# Tuning a minibinder against a Peribacillus DUF2521 protein

The target is a DUF2521 family protein from Peribacillus, or possibly one domain of it. The site is largely helical and mixes charged, aliphatic and aromatic side chains.

Target sequence: MGGTIVNVIMDLQERQREKQIKYERRILRELSLEQVKKRFVQYFDKGYIDVVEEGCLDIAIEAFLLGAHYSKFGYYGESEEEVRARCFQEEKYLVDTLFHFIRYWGKIGSNENFEEGLYYRCEGYVEAWWKDGFKTGEKRHKMKLH

Starting minibinder, 65 residues: MSELVKKVEKIIDKKEAEGEYVRLQRKFLENIKENPDTPDEEIIEMFKIVYGLSKNYAIFLEINQ

Predicted structure:
């Protein structure tokens, strides 16, 4: 009895993961490398080494997917602000990760001024990608695309 | 090269052998090899951050190629 129930639960979890991966790939097709690099330049100074750029682009993808994953609540009627509150800890993790990443690599090749307002820039950057992912996911729900 | 740096390198080698995208991890490794005075605590904290990145980004790059 218990082993059979565990096997059914594990099968359902594997199916759910496969659906999530499929959704993530479809969502990422809506995003171009050019768009991701453009926003990086808008939020951070040119002059960072290539590893900083790559880490920022990596976080952009995660923030975009986070917004897209939560977009169903917006489709069901919650405001963007209400939905962001649902994933506050996940969003904060991305902001903190990005902030610490840039501080580490920024110190290696930096001047003293790069840290001024850095956390605010990281918050804005993650929020902007979250909102785009959220809107993209809502659009796909309205068009019955998965 | 410290024992910690050797452990980080082996972890990255295993990740790459399993087919994972490791460019950020390799850059981090390169940096800590070039900066032997980096405290172990900093290496551990930064490697946790770097280790967790790249899976979805690698998928994104694949799609955009």
């Amino acid at each position: 009895m218990g082993g059979t129930i565990v096997n059914v639960i594990m099968d359902l979890q594997e199916r759910q993961r496969e659906k999530q991966i499929k959704y993530e790939r479809r969502i990422l097709r809506e995003l171009s490398l050019e768009q991701v690099k453009k926003r990086f330049v808008q939020y951070f100074d040119k002059g960072y080494i290539d590893v900083v750029e790559e880490g920022c682009l990596d976080i952009a993808i995660e923030a975009f997917l986070l917004g897209a994953h939560y977009s169903k609540f917006g489709y069901y009627g919650e405001s963007e602000e209400e939905v962001r509150a649902r994933c506050f800890q996940e969003e904060k993790y991305l902001v903190d990760t990005l902030f610490h990443f840039i501080r580490y690599w920024g110190k290696i090749g930096s001047n003293e001024n790069f840290e001024e307002g850095l956390y605010y820039r990281c918050e804005g950057y993650v929020e902007a990608w979250w909102k785009d992912g959220f809107k993209t996911g809502e659009k796909r729900h309205k068009m019955k695309l998965h | 090269m410290s024992e910690l740096v050797k452990k980080v390198e082996k972890i990255i080698d295993k990740k790459e052998a399993e087919g994972e995208y490791v460019r950020l991890q390799r850059k981090f490794l390169e940096n800590i090899k070039e900066n032997p005075d980096t405290p172990d605590e900093e290496i551990i904290e930064m490697f946790k951050i770097v280790y967790g990145l790249s899976k979805n980004y690698a998928i994104f790059l694949e799609i955009n190629q």

The site includes target Arg25, the stretch from Leu28 to Val36, an acid-rich helical segment from Val51 to Glu62, and the aromatics Phe101, Tyr104 and Trp105.

Structures and outcomes are computed, not measured, with each effect taken from how a structure prediction model rates one interface against another. Every trial makes replacements in the current lead, initially the starting minibinder, and is compared with it.

## Trial 1. What does F28S do?

Prediction: F28S is expected to hurt, and the current lead stays. Phe28, in binder helix 2, rests against target Tyr104 and Trp105. With serine, the binder cannot be placed confidently. A small polar side chain probably leaves these rings without a nonpolar partner.

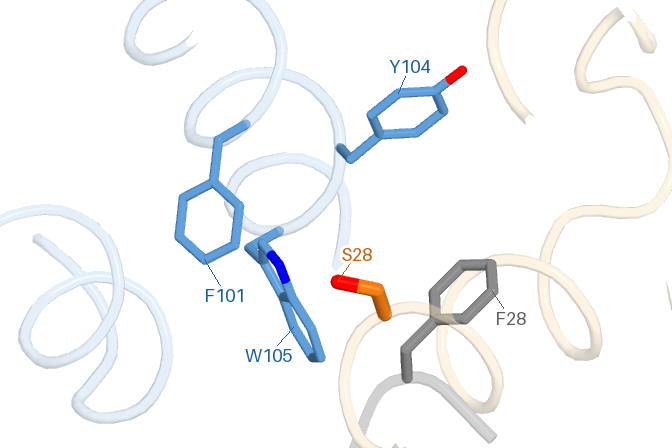
F28S near target Phe101, Tyr104 and Trp105, with the old side chain gray, the new one orange and target residues blue. Here and below, any dashes link polar atoms that lie close in one sampled model; the discussion ignores those that don't recur across predictions.

## Trial 2. How does Y21E + N31E + M46I fare?

Prediction: The modelled interface deteriorates sharply, so the set is dropped. In the current lead, binder Tyr21 hydrogen-bonds to target Glu54, binder Asn31 to target Tyr104, and binder Met46 lies against target Phe101 and Tyr104. The variant has no reliable docking position. Glutamate at 21 might repel target Glu54, but no single replacement can be blamed.

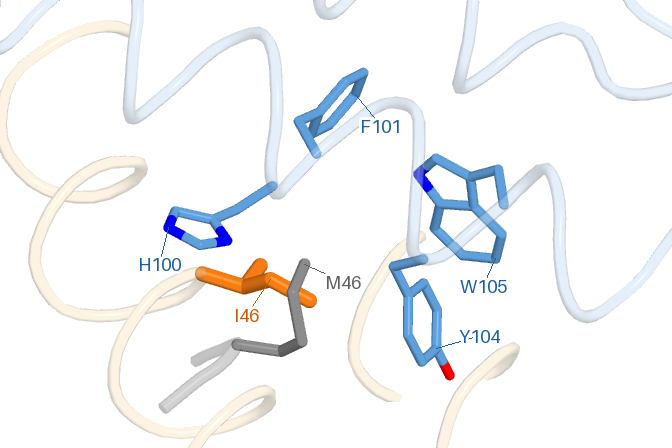
M46I near target His100, Phe101, Tyr104 and Trp105.

## Trial 3. What happens with S54G?

Prediction: Predicted affinity increases greatly, and S54G enters the current lead. Binder position 54, in the loop before helix 4, makes a backbone hydrogen bond to target Asp58 as either serine or glycine. Elsewhere, binder Ile49 gains contact with target Thr97 and His100, while binder Leu24 and Met46 leave target Phe101. Glycine allows backbone angles that serine disfavors, so it may let the loop seat more comfortably.

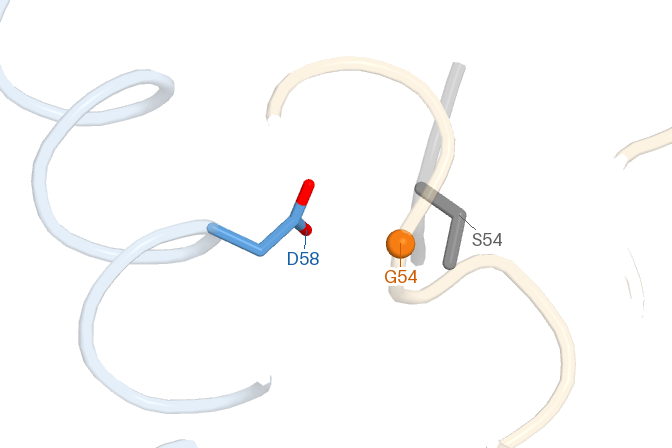
S54G beside target Asp58.

## Trial 4. What is the effect of M46W?

Prediction: The variant is predicted to bind much more weakly and is set aside. Met46, in binder helix 3, touches target Tyr104, and tryptophan reaches His100 as well. However, binder Ile49 loses target Thr97, and binder Tyr21 no longer leans on target Glu54. The bulky ring may gain its contact by displacing its neighbors.

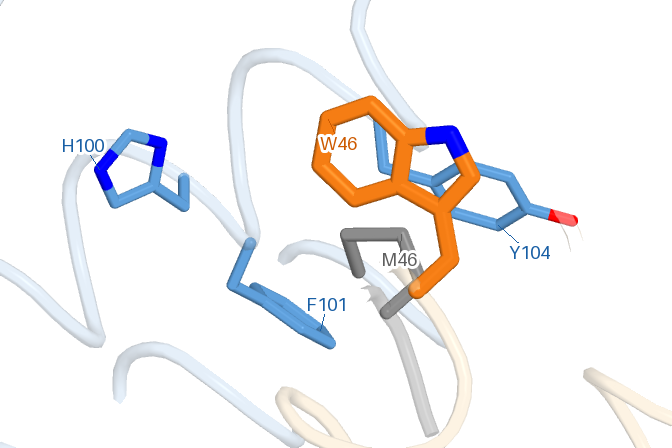
M46W near target His100, Phe101 and Tyr104.

## Trial 5. How does L24F compare?

Prediction: L24F is inferior by the score, so leucine stays. In binder helix 2, Leu24 meets target Val51 and Glu54, and phenylalanine adds Gly55, Asp58 and Phe101. Meanwhile, binder Ile49 loses target Phe101 and binder Leu53 loses target Ile59. The ring seems to compete for space that other binder residues already use well.

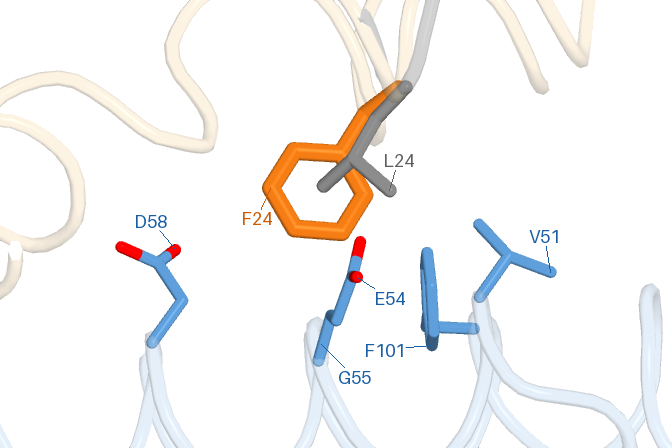
L24F among target Val51, Glu54, Gly55, Asp58 and Phe101.

## Trial 6. What follows from R23A?

Prediction: Predicted affinity decreases, and arginine is retained. Arg23, in binder helix 2, forms a salt bridge with target Glu54, which alanine only grazes. Binder Ile49 also slips off target Thr97 and Phe101. A long, positive side chain appears to suit this acidic part of the target.

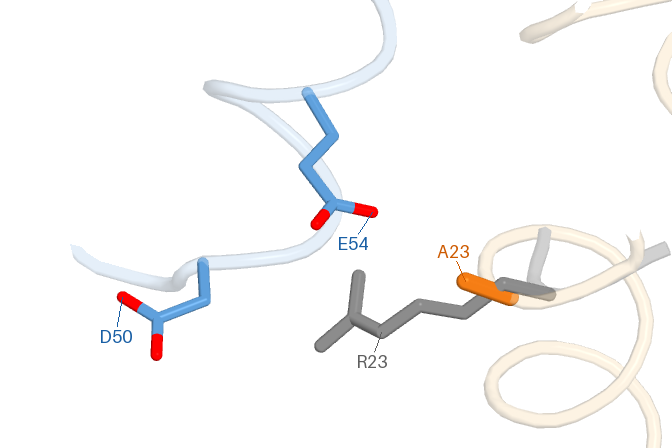
R23A near target Asp50 and Glu54.

## Trial 7. What does F60V do?

Prediction: F60V is expected to weaken binding and is not kept. From binder helix 4, Phe60 nestles among target Leu31, Ser32, Leu33, Val36 and Ile61. Valine reaches only target Leu28 and Ile61, probably leaving much of this mostly nonpolar pocket empty.

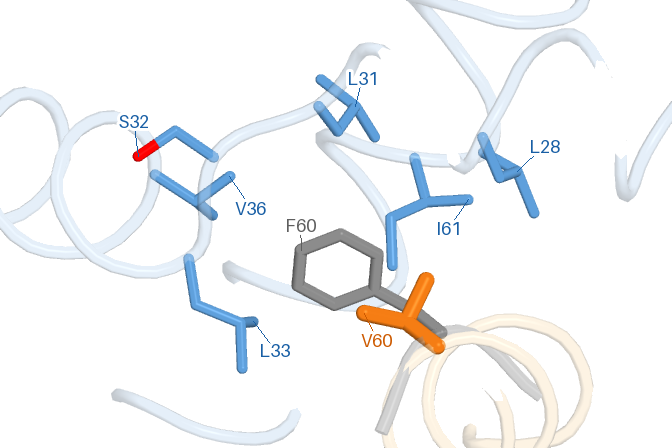
F60V among target Leu28, Leu31, Leu33, Val36 and Ile61.

## Trial 8. How does Y21D fare?

Prediction: The modelled interface deteriorates greatly, leaving the current lead unchanged. Tyr21, in a binder loop, lies against target Glu54 and hydrogen-bonds to it, whereas aspartate makes no lasting contact. The hydrogen bond from binder Asn31 to target Tyr104 also disappears. A short acid is probably a poor neighbor for target Glu54, which would also fit trial 2.

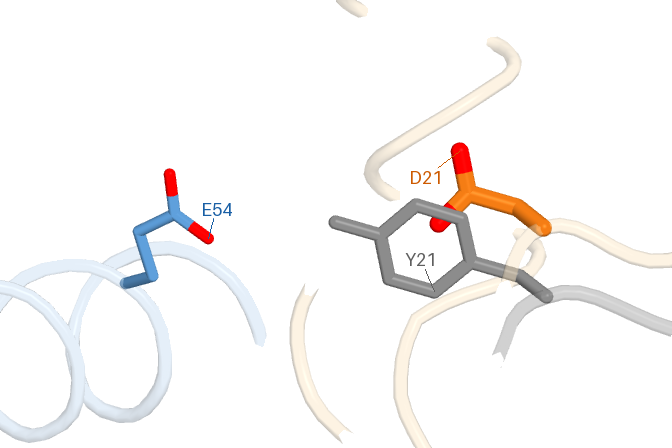
Y21D near target Glu54.

## Trial 9. What happens with M46Q + I59E + N64Q?

Prediction: The variant is predicted to bind more tightly and becomes the current lead. Binder Gln46 keeps methionine's contact with target Tyr104. In binder helix 4, Ile59 and Asn64 only brush the target. Their replacements engage it: Glu59 forms a salt bridge with target Arg25, as binder Glu62 loses its own, and Gln64 hydrogen-bonds to the backbone of target Leu31. These polar contacts may explain the gain, but the credit cannot be divided.

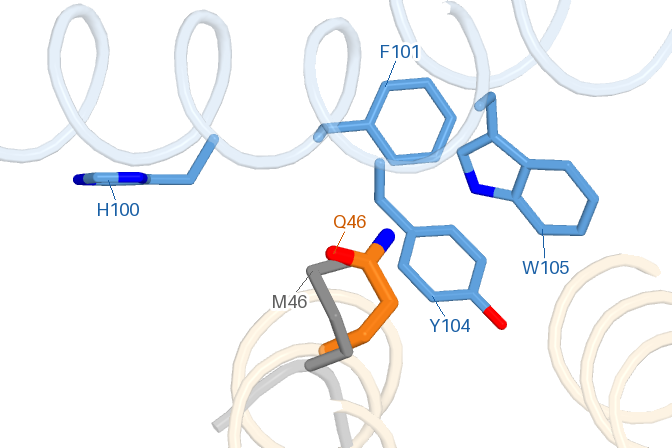
M46Q near target His100, Phe101, Tyr104 and Trp105.

## Trial 10. What is the effect of V50A?

Prediction: Predicted affinity decreases steeply, so valine remains. Val50, in binder helix 3, touches target Phe101, while alanine has no persistent contact. A new salt bridge from binder Arg23 to target Asp50 does not compensate. The drop is large for the contact lost, so valine may also support the binder's own packing.

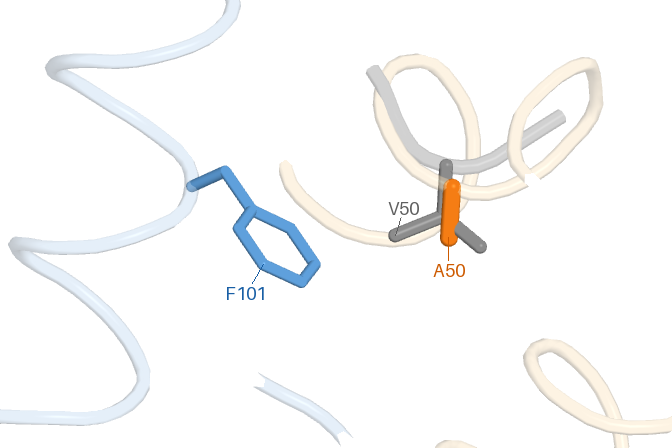
V50A near target Phe101.

## Trial 11. How does N31Y compare?

Prediction: N31Y is far inferior by the score and is discarded. Asn31, in binder helix 2, hydrogen-bonds to target Tyr104 and touches Trp105. Tyrosine holds neither contact, and binder Phe28 loses target Tyr104 too. This spot seems to suit a compact amide better than a large ring, despite the aromatic surroundings.

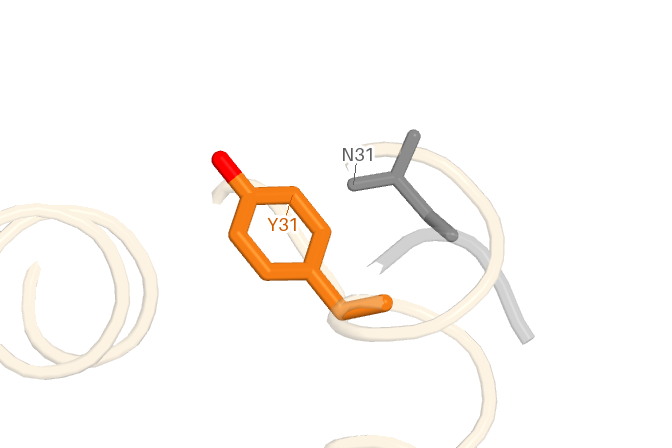
N31Y, with the old binder laid onto the new pose and no target residue near enough to draw.

## Trial 12. What follows from N56A?

Prediction: The modelled interface improves, and N56A joins the current lead. Near the start of binder helix 4, Asn56 touches target Ile61 and Glu62 and hydrogen-bonds to the latter. Alanine gives up Glu62 but keeps Ile61 and the backbone hydrogen bond to target Asp58. Binder Val50 also loses target Phe101. The contacts alone do not explain the gain, though alanine's small size and preference for helices may contribute.

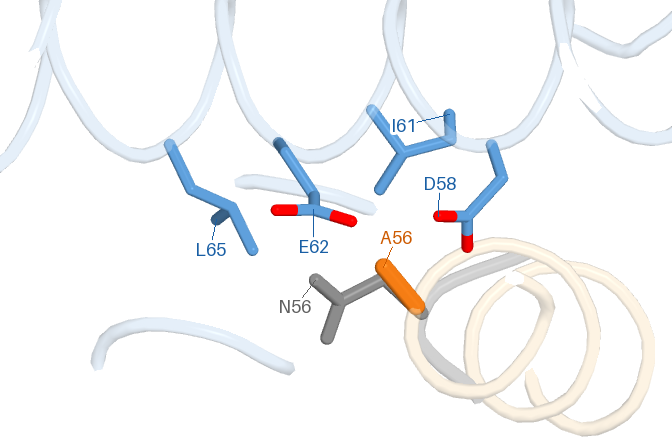
N56A near target Asp58, Ile61, Glu62 and Leu65.

## Trial 13. What does E62A do?

Prediction: Predicted affinity is essentially unchanged, and the current lead keeps glutamate. Glu62, in binder helix 4, now only skims target Arg25, and alanine makes no stable contact. With binder Glu59 supplying the salt bridge, this second acid appears dispensable.

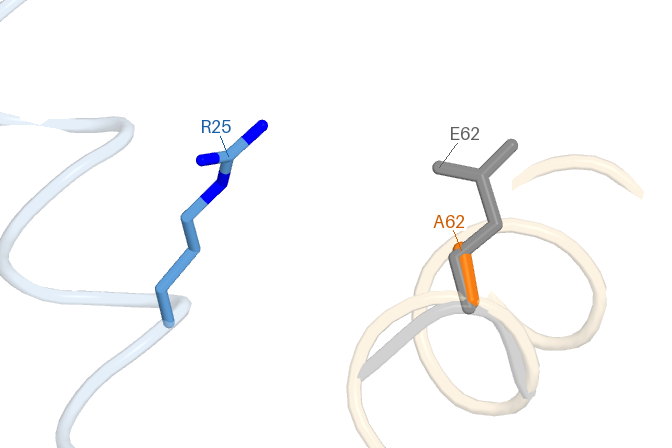
E62A near target Arg25.

## Trial 14. How does L53M + A56F + L61F fare?

Prediction: The set is expected to hurt badly and is not adopted. In the binder loop, Met53 keeps leucine's contacts with target Ile59 and Phe101. Binder Phe56 extends to target Glu62 and Leu65, and binder Phe61 to target Leu57. Yet the backbone hydrogen bonds to target Asp58 from binder positions 56 and 57 vanish. Added bulk may lift helix 4 away, although no replacement is isolated here.

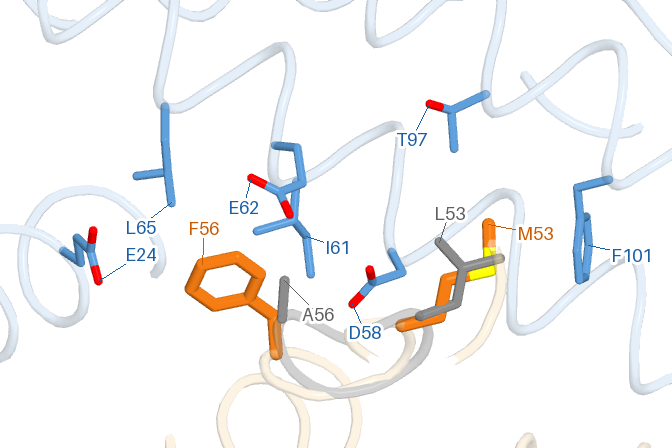
A56F and L53M near target Asp58, Ile61, Glu62, Leu65 and Phe101.

## Trial 15. What happens with A56Y?

Prediction: This variant is predicted to bind far more weakly, so alanine stays. Binder Ala56 sits against target Ile61, its backbone hydrogen-bonded to target Asp58. With tyrosine, the binder docks differently and position 56 has no consistent contact. Together with trials 12 and 14, this suggests there is little room here.

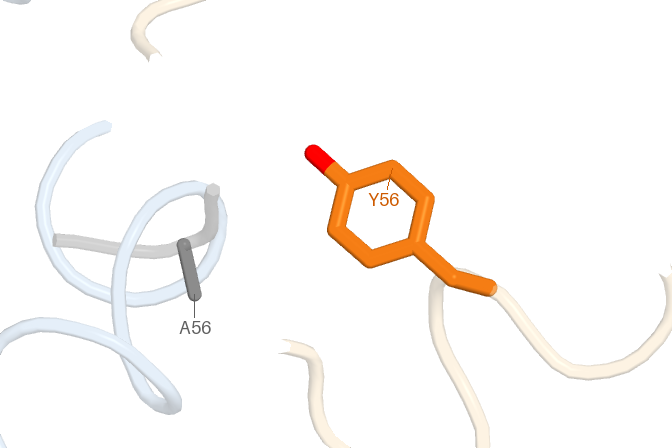
A56Y, with the old binder laid onto the new pose and no target residue within drawing range.

## Trial 16. What is the effect of R23Q + K27E + A56E?

Prediction: The modelled interface deteriorates severely, and none of these replacements is kept. In the current lead, binder Arg23 pairs with target Glu54, binder Lys27 touches target Val51, and binder Ala56 meets target Asp58 and Ile61. The variant's placement is uncertain. Removing positive charges and adding negative ones probably sets up repulsion with the acidic helix, but the individual effects are unknown.

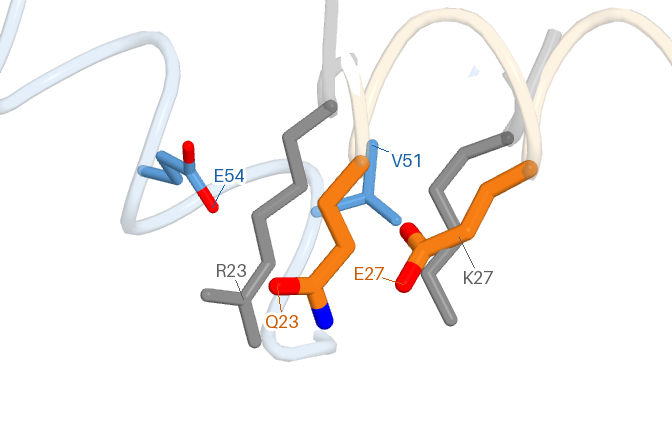
K27E and R23Q near target Val51 and Glu54, with the variant laid onto the earlier design's pose.

## Trial 17. How does L61I compare?

Prediction: The two designs are about level by the score, and leucine is retained. Either side chain at position 61 of binder helix 4 rests on target Leu33, and in the variant binder Tyr57 also touches target Ile61. This contact seems to accept either medium-sized aliphatic shape.

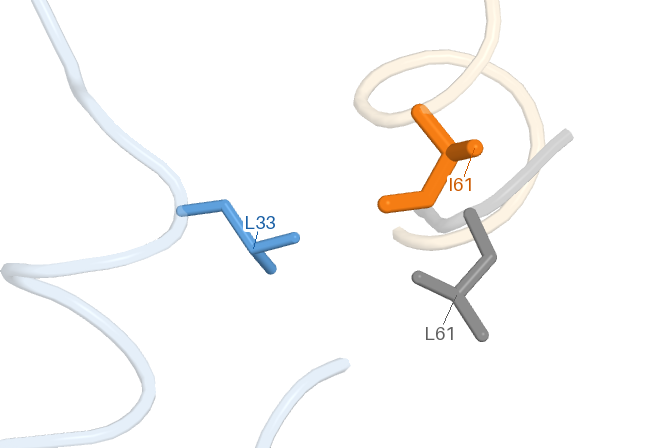
L61I beside target Leu33.

## Trial 18. What follows from K27L + Y57K + Q64V?

Prediction: Predicted affinity decreases dramatically, and the current lead stands. Before the change, binder Lys27 touches target Val51, binder Tyr57 spreads over target Leu33, Glu54, Leu57 and Asp58, and binder Gln64 hydrogen-bonds to the backbone of target Leu31 and Leu33. Afterwards, no dependable arrangement emerges. Lysine lacks tyrosine's flat ring and valine's side chain cannot hydrogen-bond, but which loss matters most is unresolved.

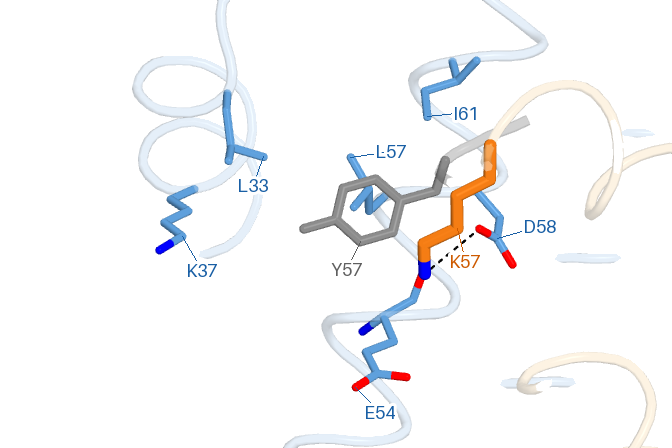
Y57K near target Leu33, Lys37, Glu54, Leu57, Asp58 and Ile61.

## Which design comes out best?

The best design carries M46Q + S54G + N56A + I59E + N64Q. It is predicted to bind much more tightly than the starting minibinder, with a confidently modelled interface.

Final sequence: MSELVKKVEKIIDKKEAEGEYVRLQRKFLENIKENPDTPDEEIIEQFKIVYGLGKAYAEFLEIQQ

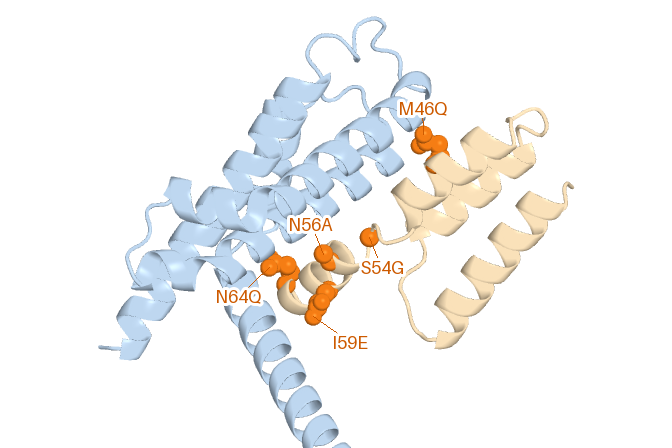
The final complex, with the target pale blue, the binder pale orange and side chains that differ from the start as orange spheres.

## What does this target want from a binder?

The predictions favor a close fit around target Asp58, which accepts backbone hydrogen bonds from binder residues 54 to 57. Glycine at binder position 54 and alanine at 56 suit this turn into helix 4.

They also favor aromatic side chains at binder Phe28, against target Tyr104 and Trp105, and at binder Phe60, in the pocket around target Leu33. Binder Tyr57 packs broadly too, though it is never tested alone. Moderate sizes suit binder Leu24, Asn31 and Val50, while binder Ile49 and Leu53 cover target Phe101. Leucine and isoleucine serve about equally at binder position 61.

Among polar contacts, the predictions favor binder Arg23 opposite target Glu54. Binder Glu59 facing target Arg25, Gln64 reaching the target backbone and Gln46 beside target Tyr104 are supported only as a group.

The changes to avoid, on these predictions, are larger rings at binder positions 24, 31, 46 and 56, smaller side chains at 23, 28, 50 and 60, and new acids near the target's acidic helix. Extra contacts are not expected to help when they displace those already in place.